# Mutating a minibinder against a Ruoffia GIY-YIG nuclease family protein

The target was a GIY-YIG nuclease family protein from Ruoffia.

Target sequence: MDKKSRKQLINEYKNRKPEMGIISIKNNSTKERFLDISKSIQADLNSHRFKLKANWHPNHRIQVIWNEHSEADFEFSVIKELEYEDSTVDYTEKLEAILMECLEADHYASRLNKE

Starting binder, the first template: DRREKMLEAVFDLFEEYKEKGLIEDLEDIKNFKSILKAISKALKKKGFEIDEDSREFNELVDFFYDLVEEEKKQ

Computed backbone of the complex, before any changes:
């Protein structure tokens, strides 16, 4: 079967095993790094990029430096990946612990998403 | 199942865009905000109030663009 049905496409998305970890958006000119946990890295990074481009990001500081600098000055990356086996488990506490370690290790880092 | 119903709402919106011949322009930044608002509106019509800044919403937007990419592989 070469063409995927509606049901197949929905089921494939539901059953994917997304990468989890700590995402980073860094401006190389200011050295500022914005960090957050992610349970679906690709989806979260794409959303942040789109919102920044649209001048619609909820984090005021990152939106200001986005508007004042070249997009080429920003680096979107994953700085820590969480290995997991069971996608039904809630990894929030484990991801937050890793984020705290990353924040403690970098004086220029701050949370992308407020508590 | 709530998640499946939300994914179906997003699929319905994608089919609407496909029928209108709008697929090639959807990745243009000028359309991004209107697409996010359209997804939010489609979910609200189905009874889902969802935070546009949530990770759950990010997944729904990601699915919409996965459908766009899958269509372009045809």
């Amino acid at each position: 079967m070469d063409k995927k049905s509606r049901k197949q496409l929905i089921n494939e998305y539901k059953n994917r095993k997304p990468e989890m970890g700590i995402i980073s958006i860094k401006n190389n000119s200011t050295k500022e790094r914005f960090l957050d946990i992610s349970k679906s890295i690709q989806a979260d990074l794409n959303s942040h990029r789109f919102k920044l481009k649209a001048n619609w990001h909820p984090n005021h500081r990152i939106q200001v430096i986005w508007n004042e600098h070249s997009e080429a000055d920003f680096e979107f990356s994953v700085i820590k990946e969480l290995e997991y086996e069971d996608s039904t488990v809630d990894y929030t506490e484990k991801l937050e612990a890793i984020l705290m370690e990353c924040l403690e290790a970098d004086h220029y880092a701050s949370r992308l998403n407020k508590e | 199942d709530r998640r499946e119903k939300m994914l179906e709402a997003v699929f319905d919106l994608f089919e609407e865009y496909k029928e209108k011949g709008l697929i090639e322009d959807l990745e243009d930044i000028k359309n991004f905000k209107s697409i996010l608002k359209a997804i939010s509106k489609a979910l609200k019509k189905k009874g889902f109030e969802i935070d546009e800044d949530s990770r759950e919403f990010n997944e729904l937007v990601d699915f919409f663009y996965d459908l766009v990419e899958e269509e372009k592989k045809q």

All structures and effects described here were determined computationally, not by experiment.

## F11I/L67I

With F11I/L67I in place, predicted binding was far weaker than for the template. In the binder's first helix, F11 had rested against target R6, L9 and I10, whereas isoleucine no longer reached L9. In the third helix, I67 only grazed that same leucine. Both mutations thus loosened one hydrophobic patch, a plausible cause of the decline. Binder D62 also lost its hydrogen bond to target Y13.

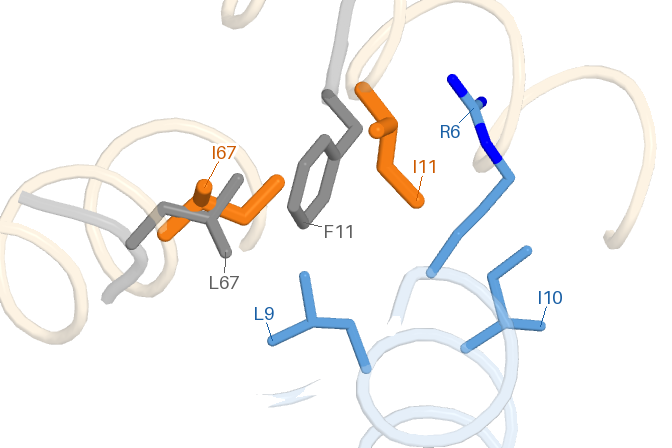
F11I/L67I near target R6, L9 and I10, with old side chains in gray, new ones in orange and target residues in blue. Only one of the repeated predictions is pictured each time, with dashes for its possible hydrogen bonds; the text counts only contacts that most of the models share.

## D53Y/D62I/L67V

D53Y/D62I/L67V made for a far worse binder in the prediction. Tyrosine at loop position 53 lay against target W56 but gave up a salt bridge to target K51. In the third helix, I62 met target Q42, A43 and N46 but could not hydrogen-bond to Y13, while V67 still touched target L9. The binder shifted and lost several contacts with target K14, so the new packing apparently did not repay the lost polar interactions.

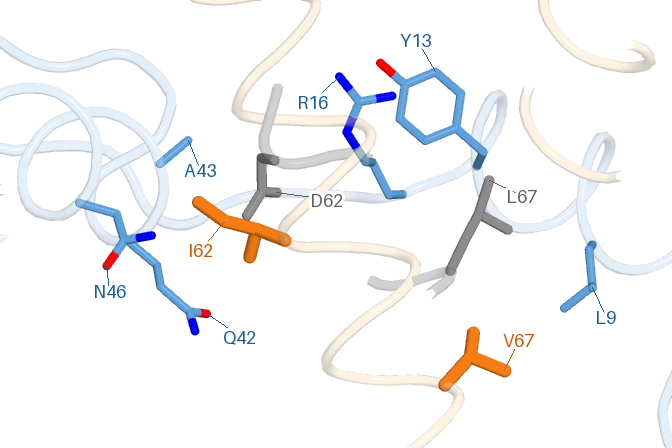
D62I and L67V with target L9, Y13, R16, Q42, A43 and N46.

## L7Y/D62I

Mutated by L7Y/D62I, the binder was expected to bind far less strongly. Tyrosine in the first helix kept the leucine's partners, target I10, Y13 and K14. I62 again abandoned the hydrogen bond to target Y13, and although binder D66 formed one instead, this did not rescue the variant. Aspartate may matter at 62 specifically, though the bulkier Y7 could share the blame.

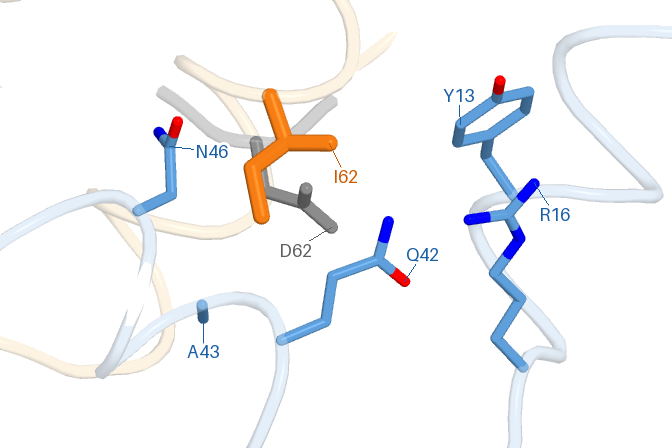
D62I with target Y13, R16, Q42, A43 and N46.

## E4D/F11E/F32Y/D66S

With E4D/F11E/F32Y/D66S, modelled binding fell far below the template's. Binder E11 formed a salt bridge with target R6 but left the hydrophobic L9 and I10, and charge was probably a poor substitute for a ring here. The shorter D4 kept its salt bridge to target K14 but no longer lay along it. Binder Y32 stayed on target F50, and S66 settled against target Y13.

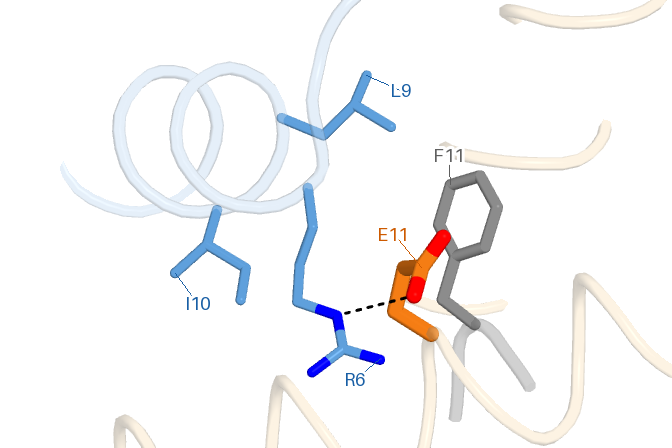
F11E with target R6, L9 and I10.

## L7E/F32I

L7E/F32I gave a far worse predicted binder, with no reliable placement on the target. There were therefore no new contacts to read. Binder L7 had nestled among target I10, Y13 and K14, a largely nonpolar setting where a carboxylate would likely be costly to bury. F32I also removed the ring that had met target F50, and the two effects could not be separated.

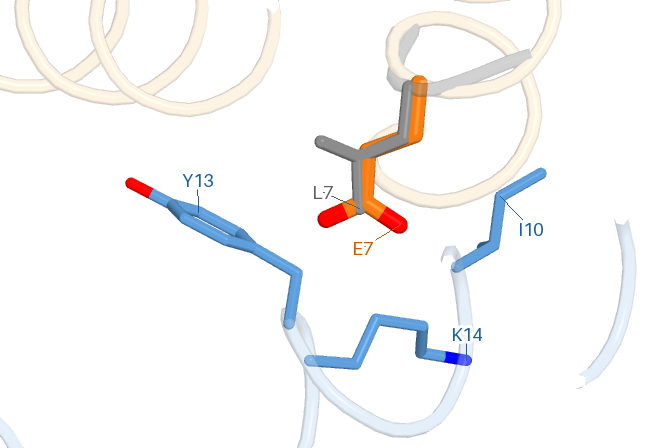
L7E, laid onto the template's pose, with target I10, Y13 and K14.

## R3M/K33I/K37F/D62I

Carrying R3M/K33I/K37F/D62I, the binder was predicted to bind far less strongly. M3 lost the arginine's hydrogen bond to the backbone of target K14. In the second helix, I33 moved from target W56 to A54, while F37 stayed on W56. I62 touched target A43, N46 and F50 but not Y13. D62I had now accompanied three large declines, which implicated it, although it was never tested alone.

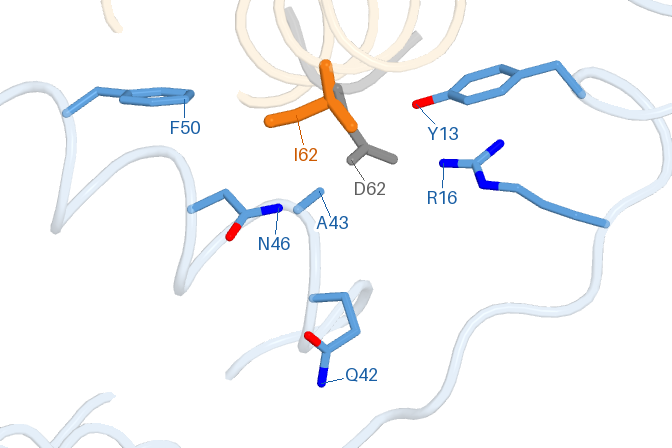
D62I with target Y13, R16, Q42, A43, N46 and F50.

## F32K/Y65I

With F32K/Y65I in place, computed binding was stronger than for the template. In the second helix, F32 had touched only target F50, while lysine stretched across F50, K53 and A54. Its long carbon chain can pack like a hydrophobic residue while leaving the charge exposed. In the third helix, Y65 had made no lasting contact, but I65 reached target F50, as binder L36 now did too.

Fuller enclosure of F50 probably outweighed the loss of the salt bridge from binder D53 to target K51. This variant became the template.

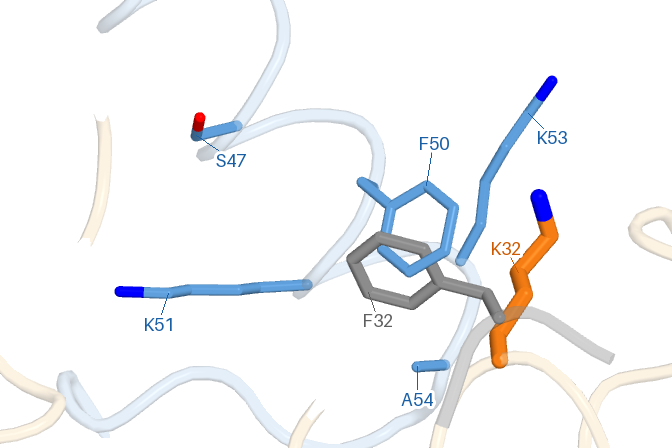
F32K with target S47, F50, K51, K53 and A54.

## F11Y/K37E/E52V/R55H

F11Y/K37E/E52V/R55H made for a better binder in the model. At the start of the third helix, H55 exchanged the arginine's salt bridge with target D36 for a hydrogen bond and packing with target D44. Binder E37 and V52 stayed against target W56, and V52 kept its backbone hydrogen bond to target K51. Binder F57 joined them on W56, and binder E27 gained a salt bridge to target K53.

Y11 touched only target R6, suggesting that a ring at this position mattered more than reaching L9. No single mutation could be credited, and all four entered the template.

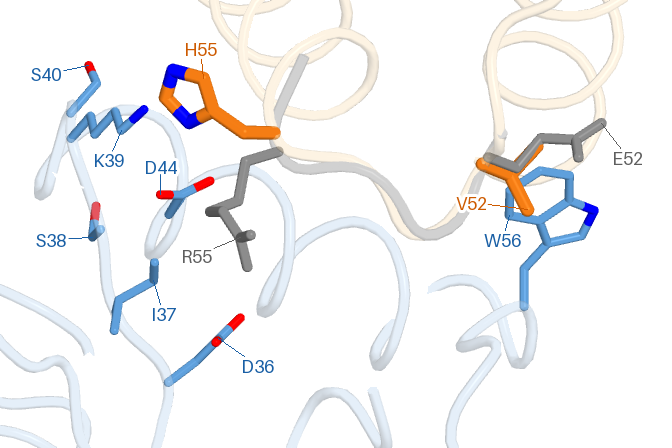
R55H and E52V with target D36, I37, S38, K39, S40, D44 and W56.

## Y11I/E27A/L36R/E59L

Mutated by Y11I/E27A/L36R/E59L, the binder was expected to bind far less strongly, and no dependable complex emerged. The mutations removed the ring beside target R6 and the acids paired with target K53 and R16. They also put a positive charge where binder L36 had fitted among target F50, K51 and W56. Any of these could have contributed.

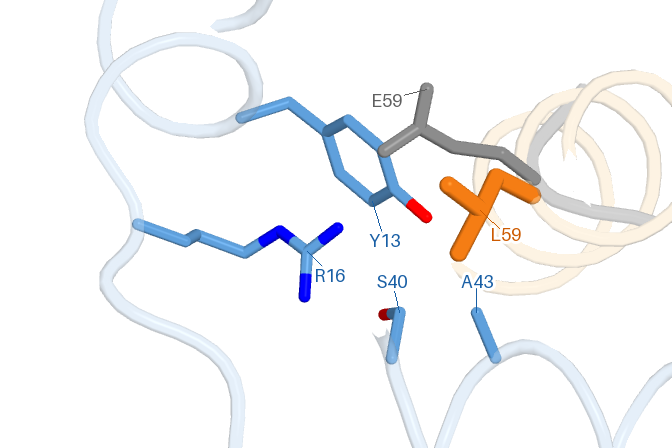
E59L, laid onto the template's pose, with target Y13, R16, S40 and A43.

## L26I/I29S/K73A

With L26I/I29S/K73A, predicted binding was stronger than for the template. In the loop before the second helix, L26 had only brushed target F50, whereas I26 packed against it. Binder S29 traded contact with target A54 for a hydrogen bond to the backbone of target K53, a suitable role for a small hydroxyl near a helix end. Position 73 had no stable contact before or after, so the gain likely came from the other two mutations. All three were carried forward.

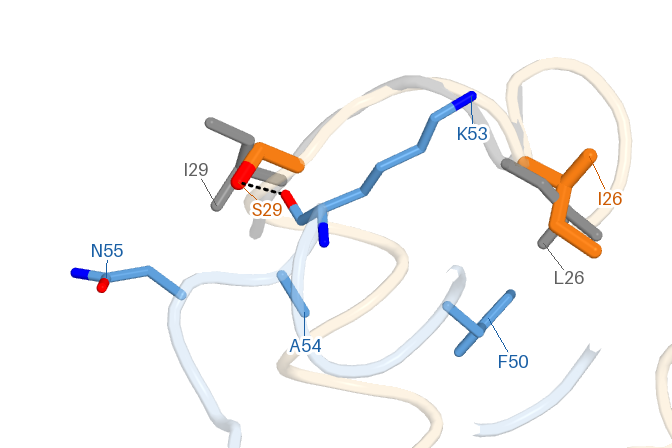
I29S and L26I with target F50, K53, A54 and N55.

## E8I/L36I/E37R

E8I/L36I/E37R produced a worse predicted binder. In the first helix, I8 kept contact with target I10 but lost the glutamate's salt bridge and packing with R6. I36 retained all the leucine's partners, while R37 scarcely reached target W56, which also lost binder F57. Weaker holds on both R6 and W56 could account for the decline.

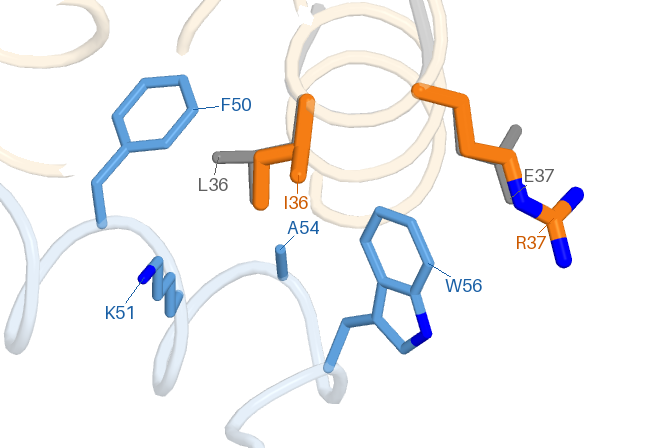
L36I and E37R with target F50, K51, A54 and W56.

## E27L/L36Q/V52L/I65E

Carrying E27L/L36Q/V52L/I65E, the binder was modelled to bind far less strongly. Q36 kept target F50 but let go of K51 and W56. E65 left target N46 and F50, and binder I26 slipped off F50 as well. L27 lost the salt bridge to target K53, while L52 behaved like the valine. Polar side chains at 36 and 65 probably undid the hydrophobic cluster around the target's two rings.

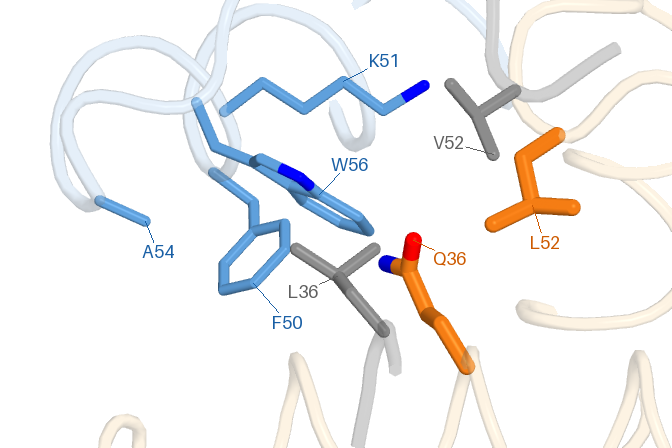
L36Q and V52L with target F50, K51, A54 and W56.

## L7Y/E59K/E71I

With L7Y/E59K/E71I in place, computed binding was weaker than for the template. Y7 again kept the leucine's partners. In the third helix, E59 had formed a salt bridge with target R16, along with packing and a backbone hydrogen bond at Y13. Lysine, which R16 would tend to repel, touched only target S40. Binder I71 gave up a salt bridge to target K3. Removing acids from this basic face was a likely cause.

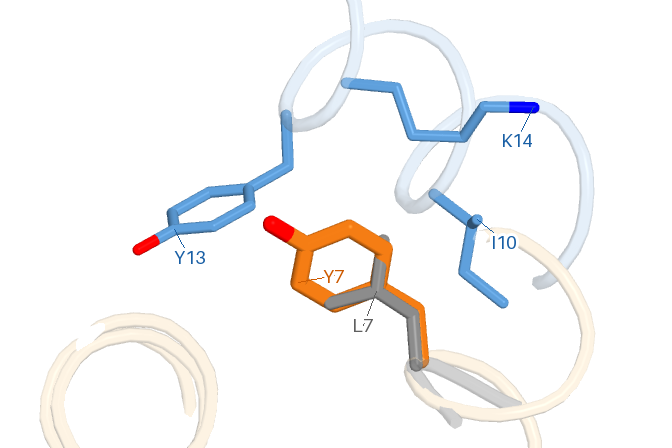
L7Y with target I10, Y13 and K14.

## Y11S/N58Y

Y11S/N58Y made for a far worse predicted binder that could not be placed with confidence. Serine removed the ring beside target R6, and every nonaromatic residue tried at 11 had now come with a large decline. In the third helix, N58 had hydrogen-bonded to target D44 and K51 while sitting close against S47, a polar niche that tyrosine was probably too large to fit in the same way.

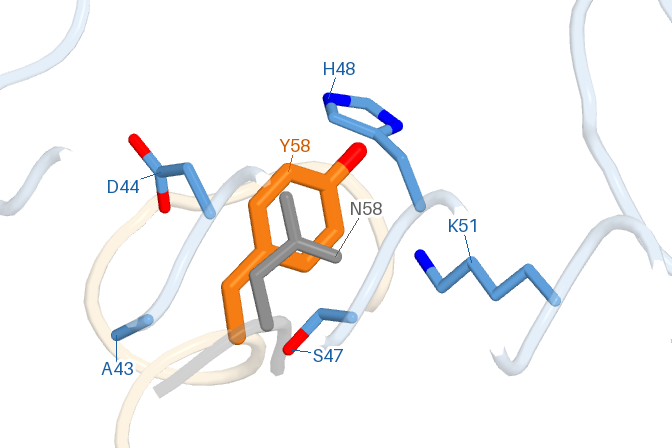
N58Y with target A43, D44, S47, H48 and K51.

## D12F/I26W/E37D/E70D

Mutated by D12F/I26W/E37D/E70D, the binder was expected to bind about as strongly as the template, which was retained. F12 replaced a salt bridge to target R6 with packing, W26 stayed on target F50, and D37 hydrogen-bonded to target W56. The shorter D70 lost target L9, as did binder F63 and L67. Either these positions were tolerant or gains and losses cancelled.

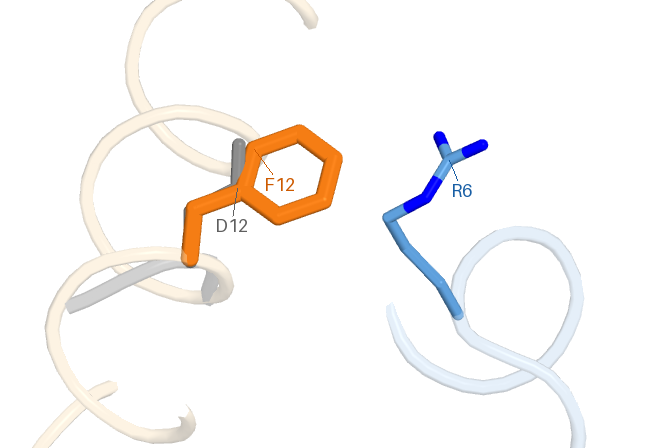
D12F with target R6.

## K33Q/E71D

With K33Q/E71D, predicted binding was about the same, and the template stood. Binder Q33 lay against target W56 as lysine had, suggesting that charge was unimportant there. D71 lost the salt bridge to target K3, and binder E27 lost its own to target K53. Both bridges thus seemed dispensable, which made E59K or L7Y a likelier culprit than E71I in their shared variant.

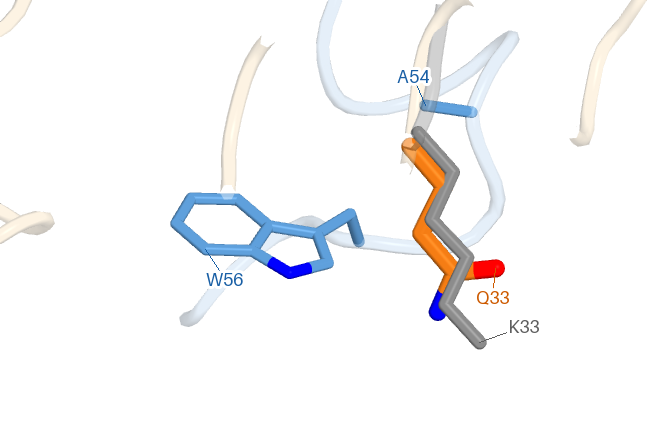
K33Q with target A54 and W56.

## N58Y/V61Q

N58Y/V61Q gave a far worse binder in the prediction. Y58 packed against target S47, H48 and K51 but lost the asparagine's hydrogen bonds to D44 and K51. One turn along the helix, Q61 kept the valine's contacts with target S47 and F50 and added a hydrogen bond to the S47 backbone. Binder S29 and I35 lost their holds on target K53 and F50, respectively. Both N58Y variants had declined sharply, pointing to the value of the asparagine's compact polar network.

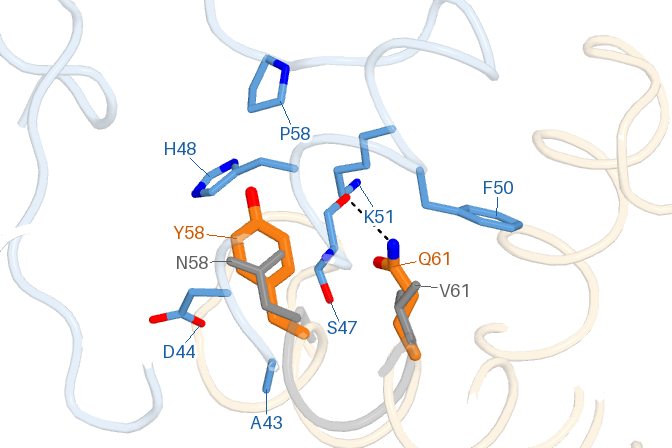
N58Y/V61Q with target A43, D44, S47, H48, F50, K51 and P58.

## The best design

The best design combined F11Y/L26I/I29S/F32K/K37E/E52V/R55H/Y65I/K73A. It had a confidently modelled interface and was predicted to bind far better than the starting binder.

Final sequence: DRREKMLEAVYDLFEEYKEKGLIEDIEDSKNKKSILEAISKALKKKGFEIDVDSHEFNELVDFFIDLVEEEKAQ

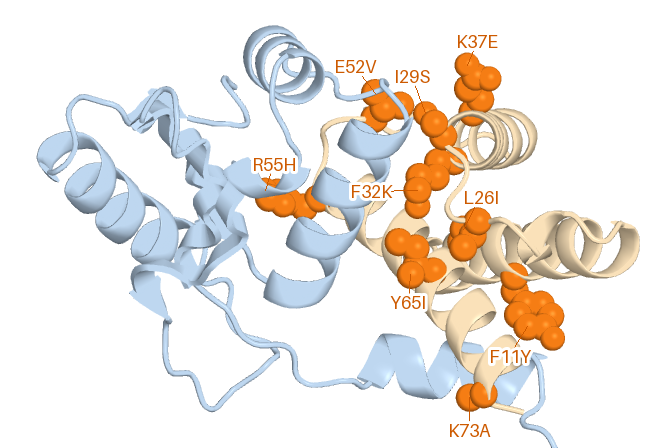
The whole final complex, with the target in pale blue, the binder in pale orange and side chains that differ from the start as orange spheres.

## What this target wants from a binder

The predictions favored close packing around target F50 and W56, though mutations always came in groups, so individual preferences are inferences. Binder I26, K32, I35, L36, V61 and I65 surrounded F50, with L36 also reaching W56 alongside V52 and F57. Aliphatic side chains suited 36 and 65, a long lysine suited 32, and serine at 29 could bond to the backbone of target K53.

On the target helix running from R6 to K14, the predictions favored leucine at binder position 7 and an aromatic ring at 11. Acids at binder positions 4, 8 and 59 complemented target K14, R6 and R16. Between the two patches, binder H55, N58 and D62 supplied hydrogen bonds, notably to target D44, K51 and Y13.

The changes to avoid, by these predictions, were losing the ring at 11, putting polar residues at 7 or 36, placing an acid at 65, removing the acid at 59, and trading N58 or D62 for larger or more hydrophobic side chains. Binder positions 12, 26, 33, 70 and 71 appeared more forgiving.